Student: What is the target?

Tutor: It is an ArpU family phage transcriptional regulator from Lentilactobacillus, or possibly one domain of it.

Student: The target sequence is: MINRTCTIQKAKKYLNEYHDWKIQSIVSSSQKASHECQVRIEALDRMSQVDESTALLADLLKDRYLNRWTLVKTCTDLAEKYDIGFISERTGYRYQNMALLIFAQTIPEQLVCVQ

The starting minibinder, 94 residues long, is: MLSARYSEELLNELSERLARELEAIVRRYETLAIDLSRRLTRRAYRIFAEEQVSPDASPEERRDFDAFFRQVRRIVRRRVIALLMSIKERLLDA

The two are predicted to dock like this:
């Protein structure tokens, strides 16, 4: 039994760390920082290989957390990339939560909260 | 608690194996649905183009039809993706 709110928050925190690791990898040439970036990229790449709807969800996480785009810009980009016309902000938020739950289950770290 | 012959470990192991097999089946159907929708849309384009666009149509007339059909394709794709997302959401709730 998964605690969805806790799991989503852990996944957000884990993905938000990418920005700081990226800066550190550039500034200090740290191998650990480069590794932390790569682990997150590779997990999203694995998620993208599941099927097209999951690939859309992985792209959403890349836009939101790796590129740090707003939800509105992310939804605009995804609607164009997947040729679906539009994604409303409400739908985008729903897709974001689904994506975070799936991502948490693809990573070996303990991101899944159990109730 | 079931009888001693049916341990909690066996229940969890068998249940997890069956769940993974069902998830693989569901993912296969999702892939087929996307592939089928692409095939049907391409076939529909060819049929409607033959019906609605003269062989002598100007480049402008052809572009107008392509713009129209692009909107049809977008609506169909949006509905297929939304359906697949709804199924995925239900599986996450399980």
């Amino acid at each position: 039994m998964i605690n969805r709110t806790c799991t989503i928050q852990k996944a957000k925190k884990y993905l938000n760390e990418y920005h700081d690791w990226k800066i550190q990898s550039i500034v200090s040439s740290s191998q650990k920082a480069s590794h932390e970036c790569q682990v997150r990229i590779e997990a999203l790449d694995r998620m993208s290989q599941v099927d097209e709807s999951t690939a859309l969800l992985a792209d959403l996480l890349k836009d939101r957390y790796l590129n740090r785009w707003t939800l509105v810009k992310t939804c605009t980009d995804l609607a164009e990339k997947y040729d679906i016309g539009f994604i409303s902000e409400r739908t985008g938020y729903r897709y974001q939560n689904m994506a975070l739950l799936i991502f948490a289950q693809t990573i070996p770290e303990q991101l899944v909260c159990v109730q | 608690m079931l009888s001693a012959r049916y341990s909690e470990e066996l229940l969890n192991e068998l249940s997890e194996r069956l769940a993974r097999e069902l998830e693989a089946i569901v993912r296969r159907y999702e892939t087929l649905a996307i592939d089928l929708s692409r095939r049907l849309t391409r076939r529909a384009y060819r049929i409607f183009a033959e019906e609605q666009v003269s062989p002598d149509a100007s480049p402008e007339e052809r572009r107008d039809f392509d713009a129209f059909f692009r909107q049809v394709r977008r609506i169909v794709r949006r509905r297929v993706i939304a359906l697949l997302m709804s199924i995925k959401e239900r599986l996450l709730d399980a």

Where does it sit?

Tutor: Mainly through its third helix, it lies against a site that includes the target's acidic D51, E52 and D83, hydrophobic L56, L57, M98 and I102, and basic R4 and R94. All structures and binding outcomes here come from computational prediction, not measurement. We compare each mutant with the baseline, the best design so far.

Student: Take R38H/R73Y/K88P. Binder R38 and R73 form salt bridges with target E52 and D83. Binder K88 pairs with target D51, hydrogen-bonds to S53 and T54, and lies against L57, M98 and I102. If built, would this mutant beat the baseline?

Tutor: Probably not; it is predicted to fall far short, with no reliable placement on the target. Losing positive charges opposite acidic residues may hurt, and proline may distort helix 3, but the causes cannot be separated.

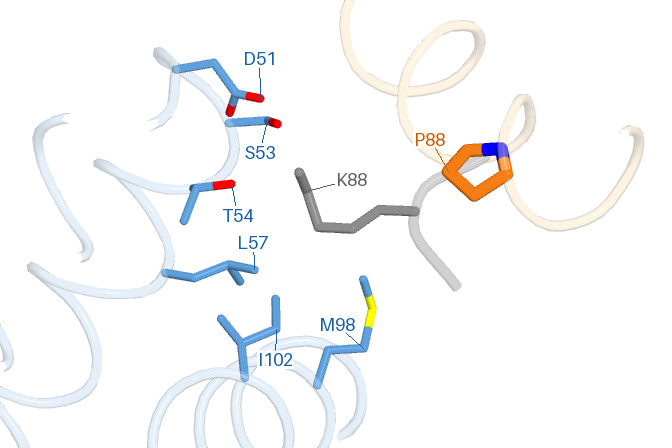
K88P overlaid on the baseline's pose near target D51, S53 and T54, with the old side chain gray, the new one orange and target residues blue. Throughout, dashed lines are the polar contacts of just the one model drawn; the text follows the consensus of the predictions, so the two can differ.

Student: Binder D93, in helix 3, forms a salt bridge with target R4. Does D93K improve binding?

Tutor: No, predicted binding declines sharply, and the docking becomes uncertain. This substitution alone is enough, probably because it turns an attraction to R4 into a repulsion.

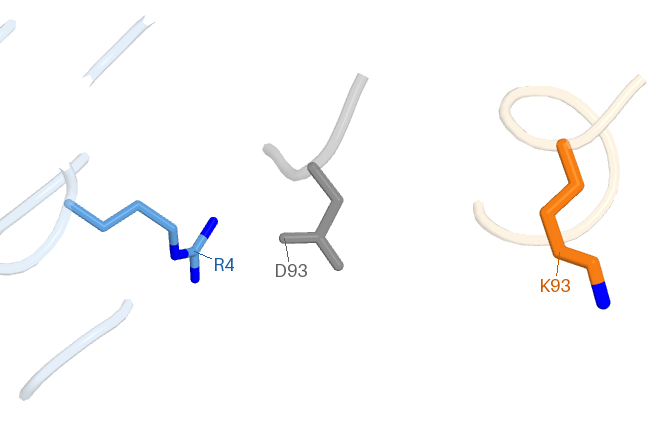
D93K overlaid on the baseline's pose beside target R4.

Student: Binder L32 sits in a loop without lasting target contact. Does L32M gain or lose affinity?

Tutor: Neither; predicted affinity is about the same. Methionine also finds no consistent partner, so the exchange seems to matter little. Leucine stays.

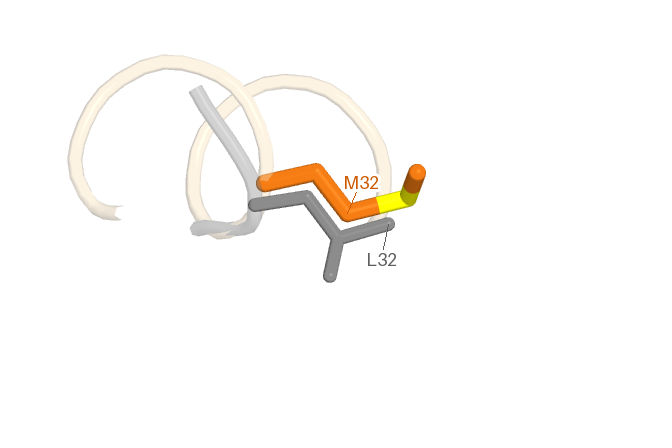
L32M, with no target residue near enough to draw.

Student: Binder L84, in helix 3, only grazes target S53. Would L84F outperform the baseline?

Tutor: Most likely, yes; it is predicted to bind better and becomes the baseline. Phenylalanine still just brushes S53, so its own contacts do not explain the gain. Binder E30 acquires a hydrogen bond to the S53 backbone, which may reflect a small shift in fit.

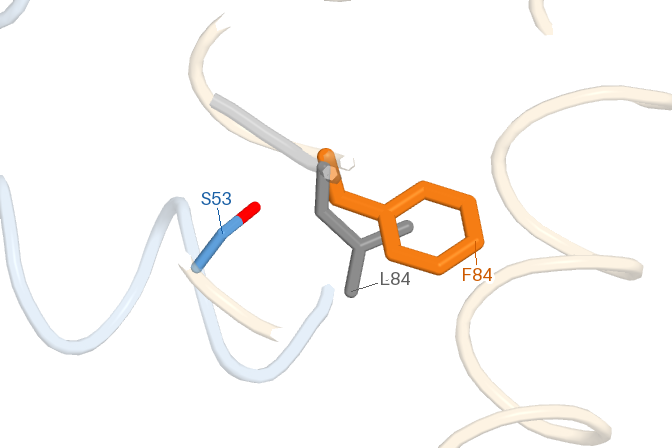
L84F beside target S53.

Student: With F84 in place, binder L32 still has no regular partner. Is binding improved by L32M now?

Tutor: No, modelled binding is on a par. Methionine again makes no lasting contact, and we keep leucine.

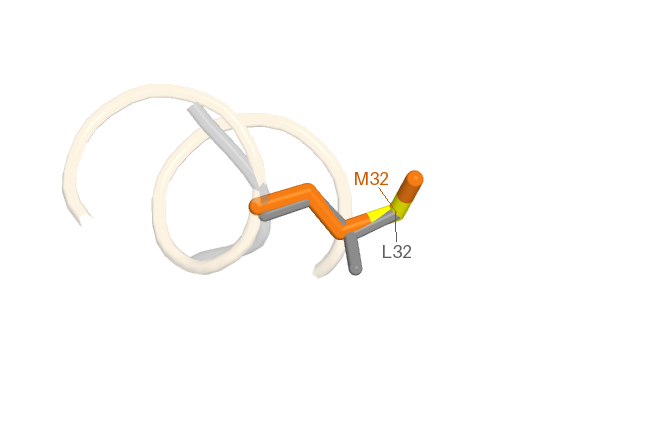
L32M, with no target residue within drawing range.

Student: In helix 3, binder R77 pairs with target E52, hydrogen-bonds to the Y82 backbone and touches D83. Binder R78 hydrogen-bonds to the backbone of target I84 and rests against I84 and F86. Tell me whether R77Y/R78Y gains or loses affinity.

Tutor: It loses a great deal of predicted affinity, and no trustworthy complex emerges. Tyrosines offer bulk but no positive charge, so the lost E52 pairing is a plausible cause, though either substitution could be responsible.

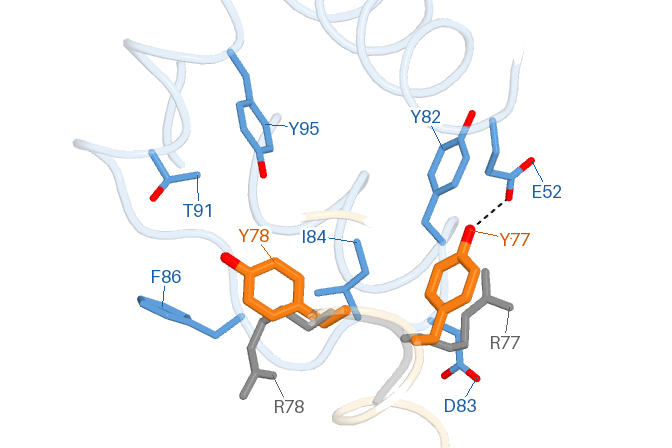
R77Y/R78Y near target E52, Y82, D83, I84 and F86.

Student: Next is R38K/K88H/E89M. Binder R38 pairs with target E52, K88 with D51, and E89 with R94 while also touching M98. Would it beat the baseline?

Tutor: Probably not; the prediction is far worse, and the binder's position is unresolved. Lysine preserves the charge at 38, but histidine is short and mostly neutral, and methionine cannot form a salt bridge. I suspect those changes more, without being able to isolate them.

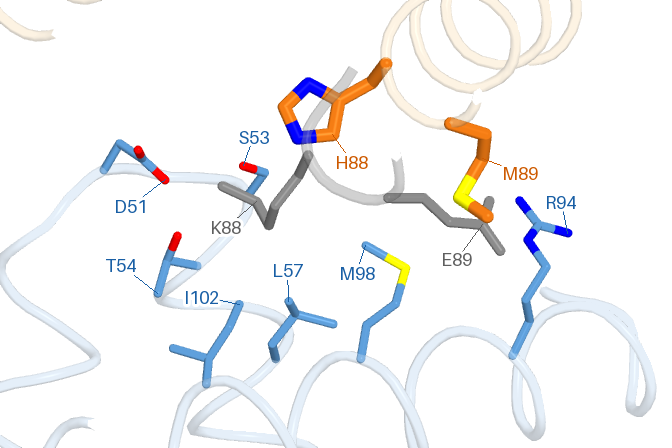
K88H and E89M overlaid on the baseline's pose near target D51, R94 and M98.

Student: Binder R73 and R74 both pair with target D83, and R74 also touches target I84 and G85. Binder K88 reaches target D51. Does R73E/R74N/K88L bind better?

Tutor: No, computed binding falls steeply, leaving no dependable arrangement. Glutamate may repel D83, while asparagine and leucine remove further positive charges facing acidic residues.

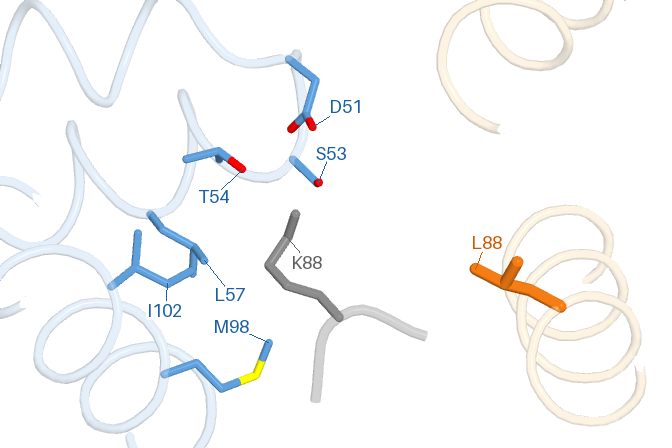
K88L overlaid on the baseline's pose near target D51, L57, M98 and I102.

Student: R38N/K88I replaces the binder's helix 2 partner for target E52 and its lysine between target D51 and the hydrophobic patch. Is affinity gained or lost?

Tutor: Much of the predicted affinity is lost, along with any clear docking. Isoleucine might suit the hydrophobic patch, but lysine offers both a carbon chain and a charged, hydrogen-bonding tip. Losing R38 may contribute too.

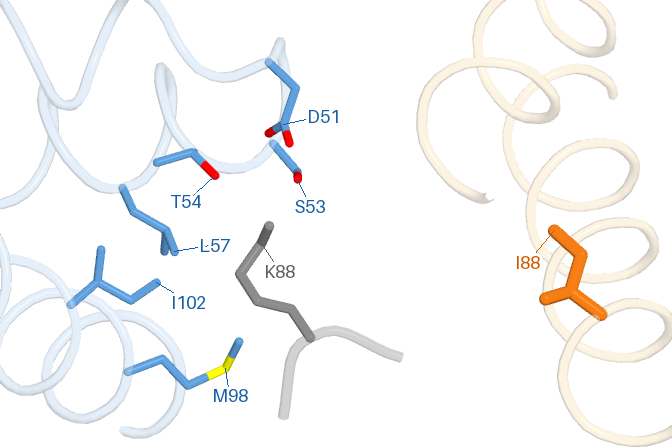
K88I overlaid on the baseline's pose near target D51, S53, T54 and L57.

Student: Binder R70, in helix 3, skims target D83, while R77 pairs with target E52 and E89 with target R94. Would R70F/R77N/E89D surpass the baseline?

Tutor: Probably not; it is expected to fall well short, and its placement is unreliable. Asparagine lacks arginine's charge and reach, and aspartate, though still negative, may be too short for R94. The individual effects are unknown.

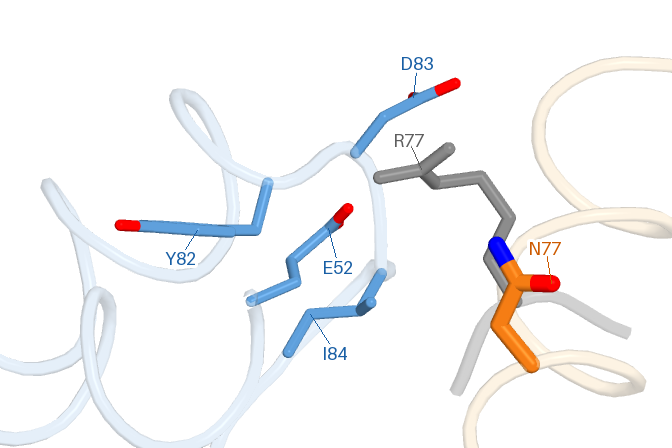
R77N overlaid on the baseline's pose near target E52, Y82, D83 and I84.

Student: Binder A33 is a loop residue without a steady partner, I34 in helix 2 touches target E52, and I81 in helix 3 lightly brushes target E52, L56, Y82 and I84. Does A33S/I34V/I81M improve binding?

Tutor: Yes, predicted binding improves, and all three substitutions enter the baseline. S33 makes no regular contact and V34 still touches E52, but M81 settles against target E52, S53, L56 and I84, perhaps thanks to its longer reach. Binder F84 now rests on target S53. Binder R27 leaves target V50, and binder E30 leaves target D51, possibly easing a repulsion. This mutant alone cannot assign the credit.

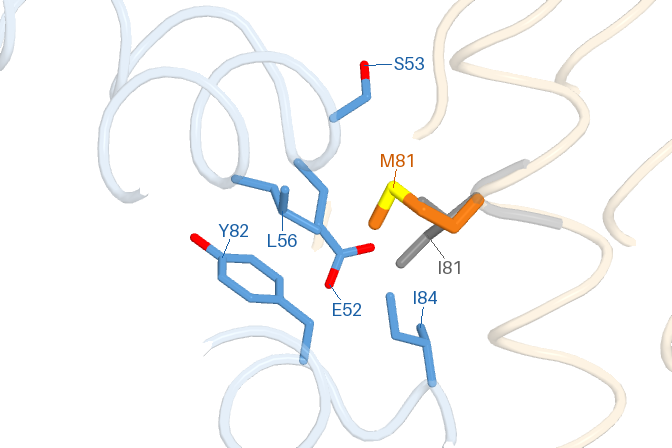
I81M among target E52, S53, L56, Y82 and I84.

Student: Now R77H/M81L/L92V. Binder R77 holds target E52 and the Y82 backbone, M81 has the contacts just described, and L92, in helix 3, leans on target M98 and I102. Does affinity rise or fall?

Tutor: It falls a long way in the prediction, with no convincing complex. Each replacement is shorter, so they may fail to reach their partners, and histidine largely gives up the charge.

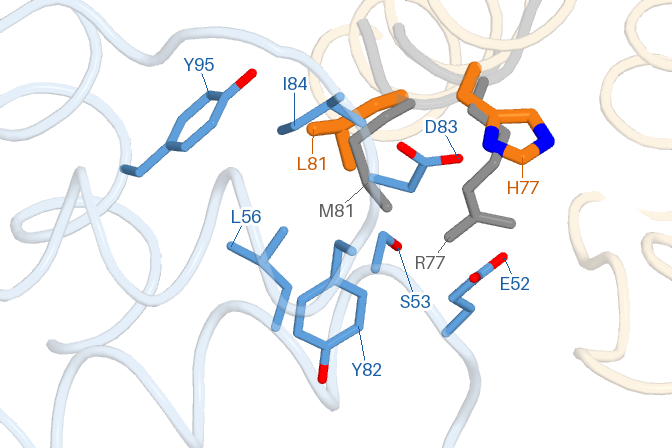
M81L and R77H near target E52, L56, Y82 and I84.

Student: Binder M81 lies against target E52, S53, L56 and I84, and K88 links target D51, S53 and T54 with the hydrophobic patch. Would M81L/K88L beat the baseline?

Tutor: Probably not; it is predicted to be far weaker. L88 keeps target M98 and I102 but loses L57, the salt bridge and the hydrogen bonds. L81 loses target E52, and binder M85 loses target L56. Binder R78 gains a hydrogen bond to the backbone of target I84, apparently too little to compensate. Hydrophobic contact alone seems a poor substitute for lysine, although L81 may share the blame.

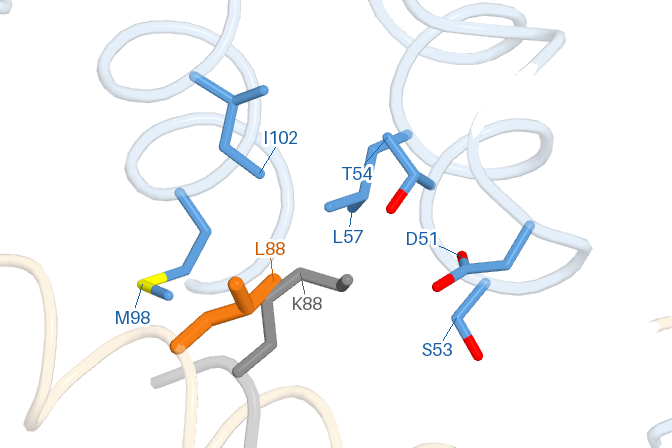
K88L near target D51, S53, T54, M98 and I102.

Student: M81I by itself restores the binder's original residue opposite target E52, S53, L56 and I84. Is binding better?

Tutor: No, predicted binding declines. Isoleucine retains only L56. Meanwhile, binder K88 trades contact with target I102 for T54, and binder L92 picks up target L101. This isolates position 81, suggesting that a long, unbranched side chain fits better and that methionine contributed to the earlier gain.

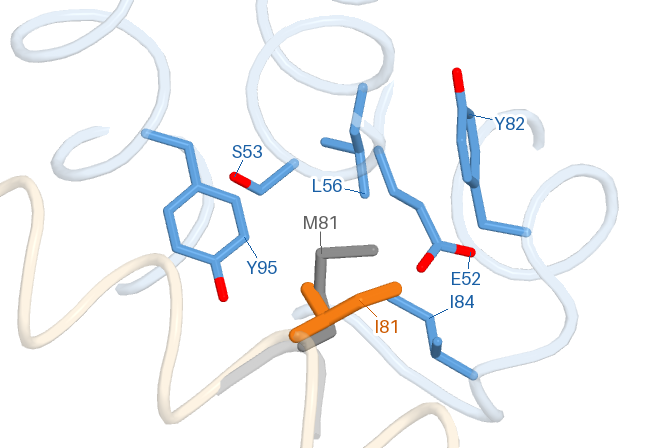
M81I near target E52, S53, L56 and I84.

Student: Binder M85, in helix 3, nestles among target S53, L56, L57, Y95 and M98, and R77 binds target E52 and the Y82 backbone. Does R77F/M85V gain or lose affinity?

Tutor: It loses heavily in the prediction. F77 touches target E52, L56, Y82 and I84 without arginine's polar bonds. V85 reaches only target R94 and Y95, probably being too short to fill methionine's place. Binder R73 loses its salt bridge to target D83, and M81 loses target E52 and I84. New contacts from binder V34, S37 and R70 apparently cannot compensate.

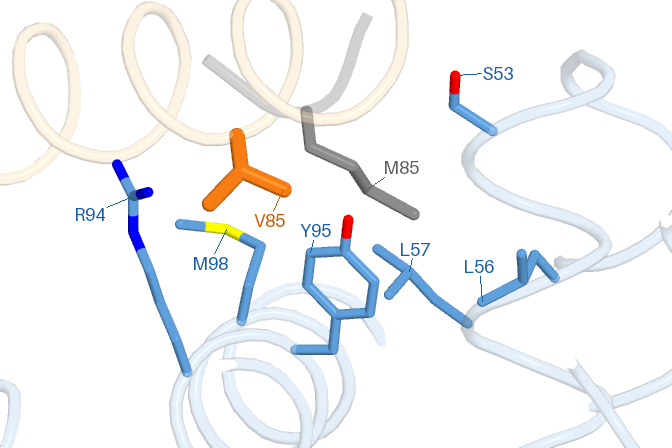
M85V near target L56, L57, R94, Y95 and M98.

Student: Binder R73 pairs with target D83, R77 with target E52, and M81 rests on target L56 and nearby residues. Would R73A/R77Q/M81Q outdo the baseline?

Tutor: Probably not; it is expected to be much weaker, with no settled position on the target. The salt bridges become impossible, and glutamine at 81 may be too polar for L56. Any of these could matter.

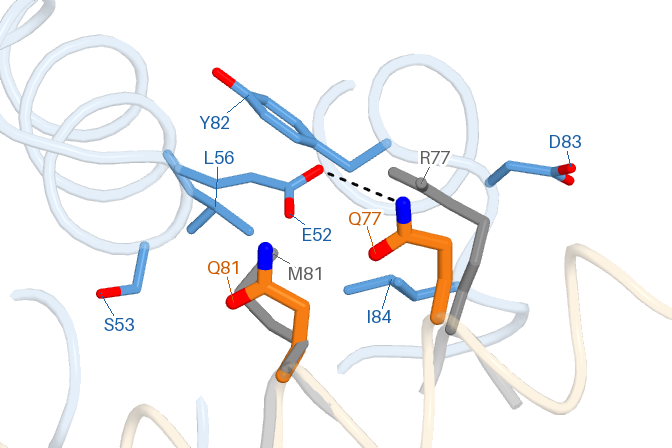
M81Q and R77Q near target E52, L56, Y82 and D83.

Student: Binder R74 pairs with target D83 and touches G85, while binder F84 rests on target S53. Does R74P/F84Q improve binding?

Tutor: Yes, predicted binding improves greatly, and both substitutions are kept. Q84 touches and hydrogen-bonds to target E52 and S53, and binder S37 gains a hydrogen bond to E52. An amide plausibly suits this polar spot better than a phenyl ring. P74 gives up the salt bridge but still touches D83. Proline usually strains a helix, and its own effect is not isolated here.

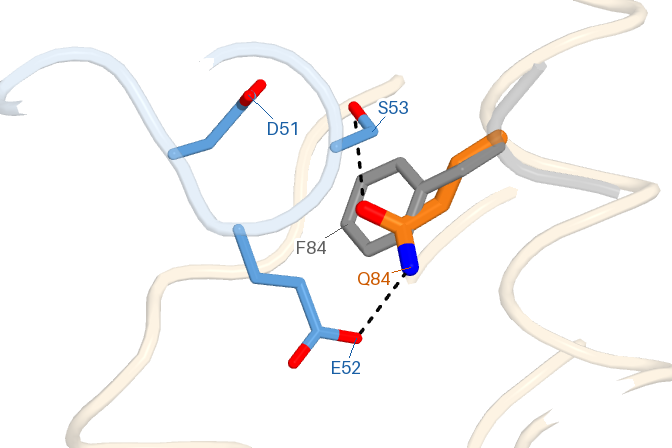
F84Q beside target D51, E52 and S53.

Student: Which design is best overall?

Tutor: That last mutant, which carries A33S/I34V/R74P/I81M/L84Q relative to the start. It is predicted to bind far better than the starting design, with a confidently modelled interface.

Its sequence is: MLSARYSEELLNELSERLARELEAIVRRYETLSVDLSRRLTRRAYRIFAEEQVSPDASPEERRDFDAFFRQVRPIVRRRVMALQMSIKERLLDA

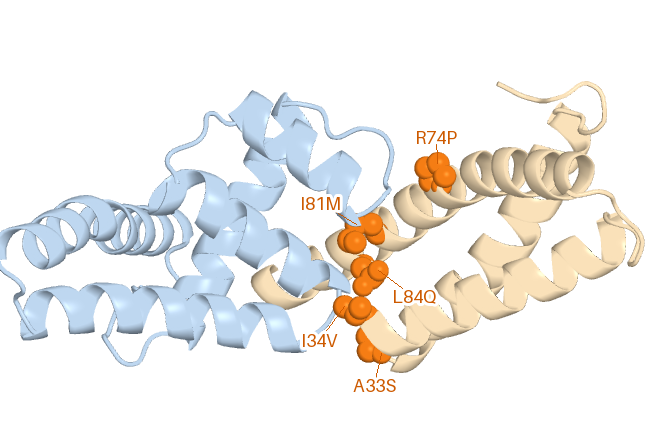
The final complex, with the target pale blue, the binder pale orange and side chains that differ from the start as orange spheres.

Student: What does this target want from a binder?

Tutor: The predictions favor a helix with complementary charges around a hydrophobic center. Binder R73, R77 and K88 meet target D83, E52 and D51, while binder E89 and D93 meet target R94 and R4. Between them, they favor long, flexible methionines at binder positions 81 and 85 against target L56 and its neighbors, with binder L92 covering target M98, L101 and I102. At binder position 84, a hydrogen-bonding glutamine appears to suit target E52 and S53. Binder T31, the L32 backbone and S37 add hydrogen bonds to target D51 and E52.

The predictions argue against reversing the charge at binder 93, returning to isoleucine at 81, or replacing R77 or K88, though those two only ever change alongside other substitutions. Shortening the binder's side chains at 85 and 92 looks risky, with the same caveat. Not every salt bridge seems necessary, since the best design does without R74.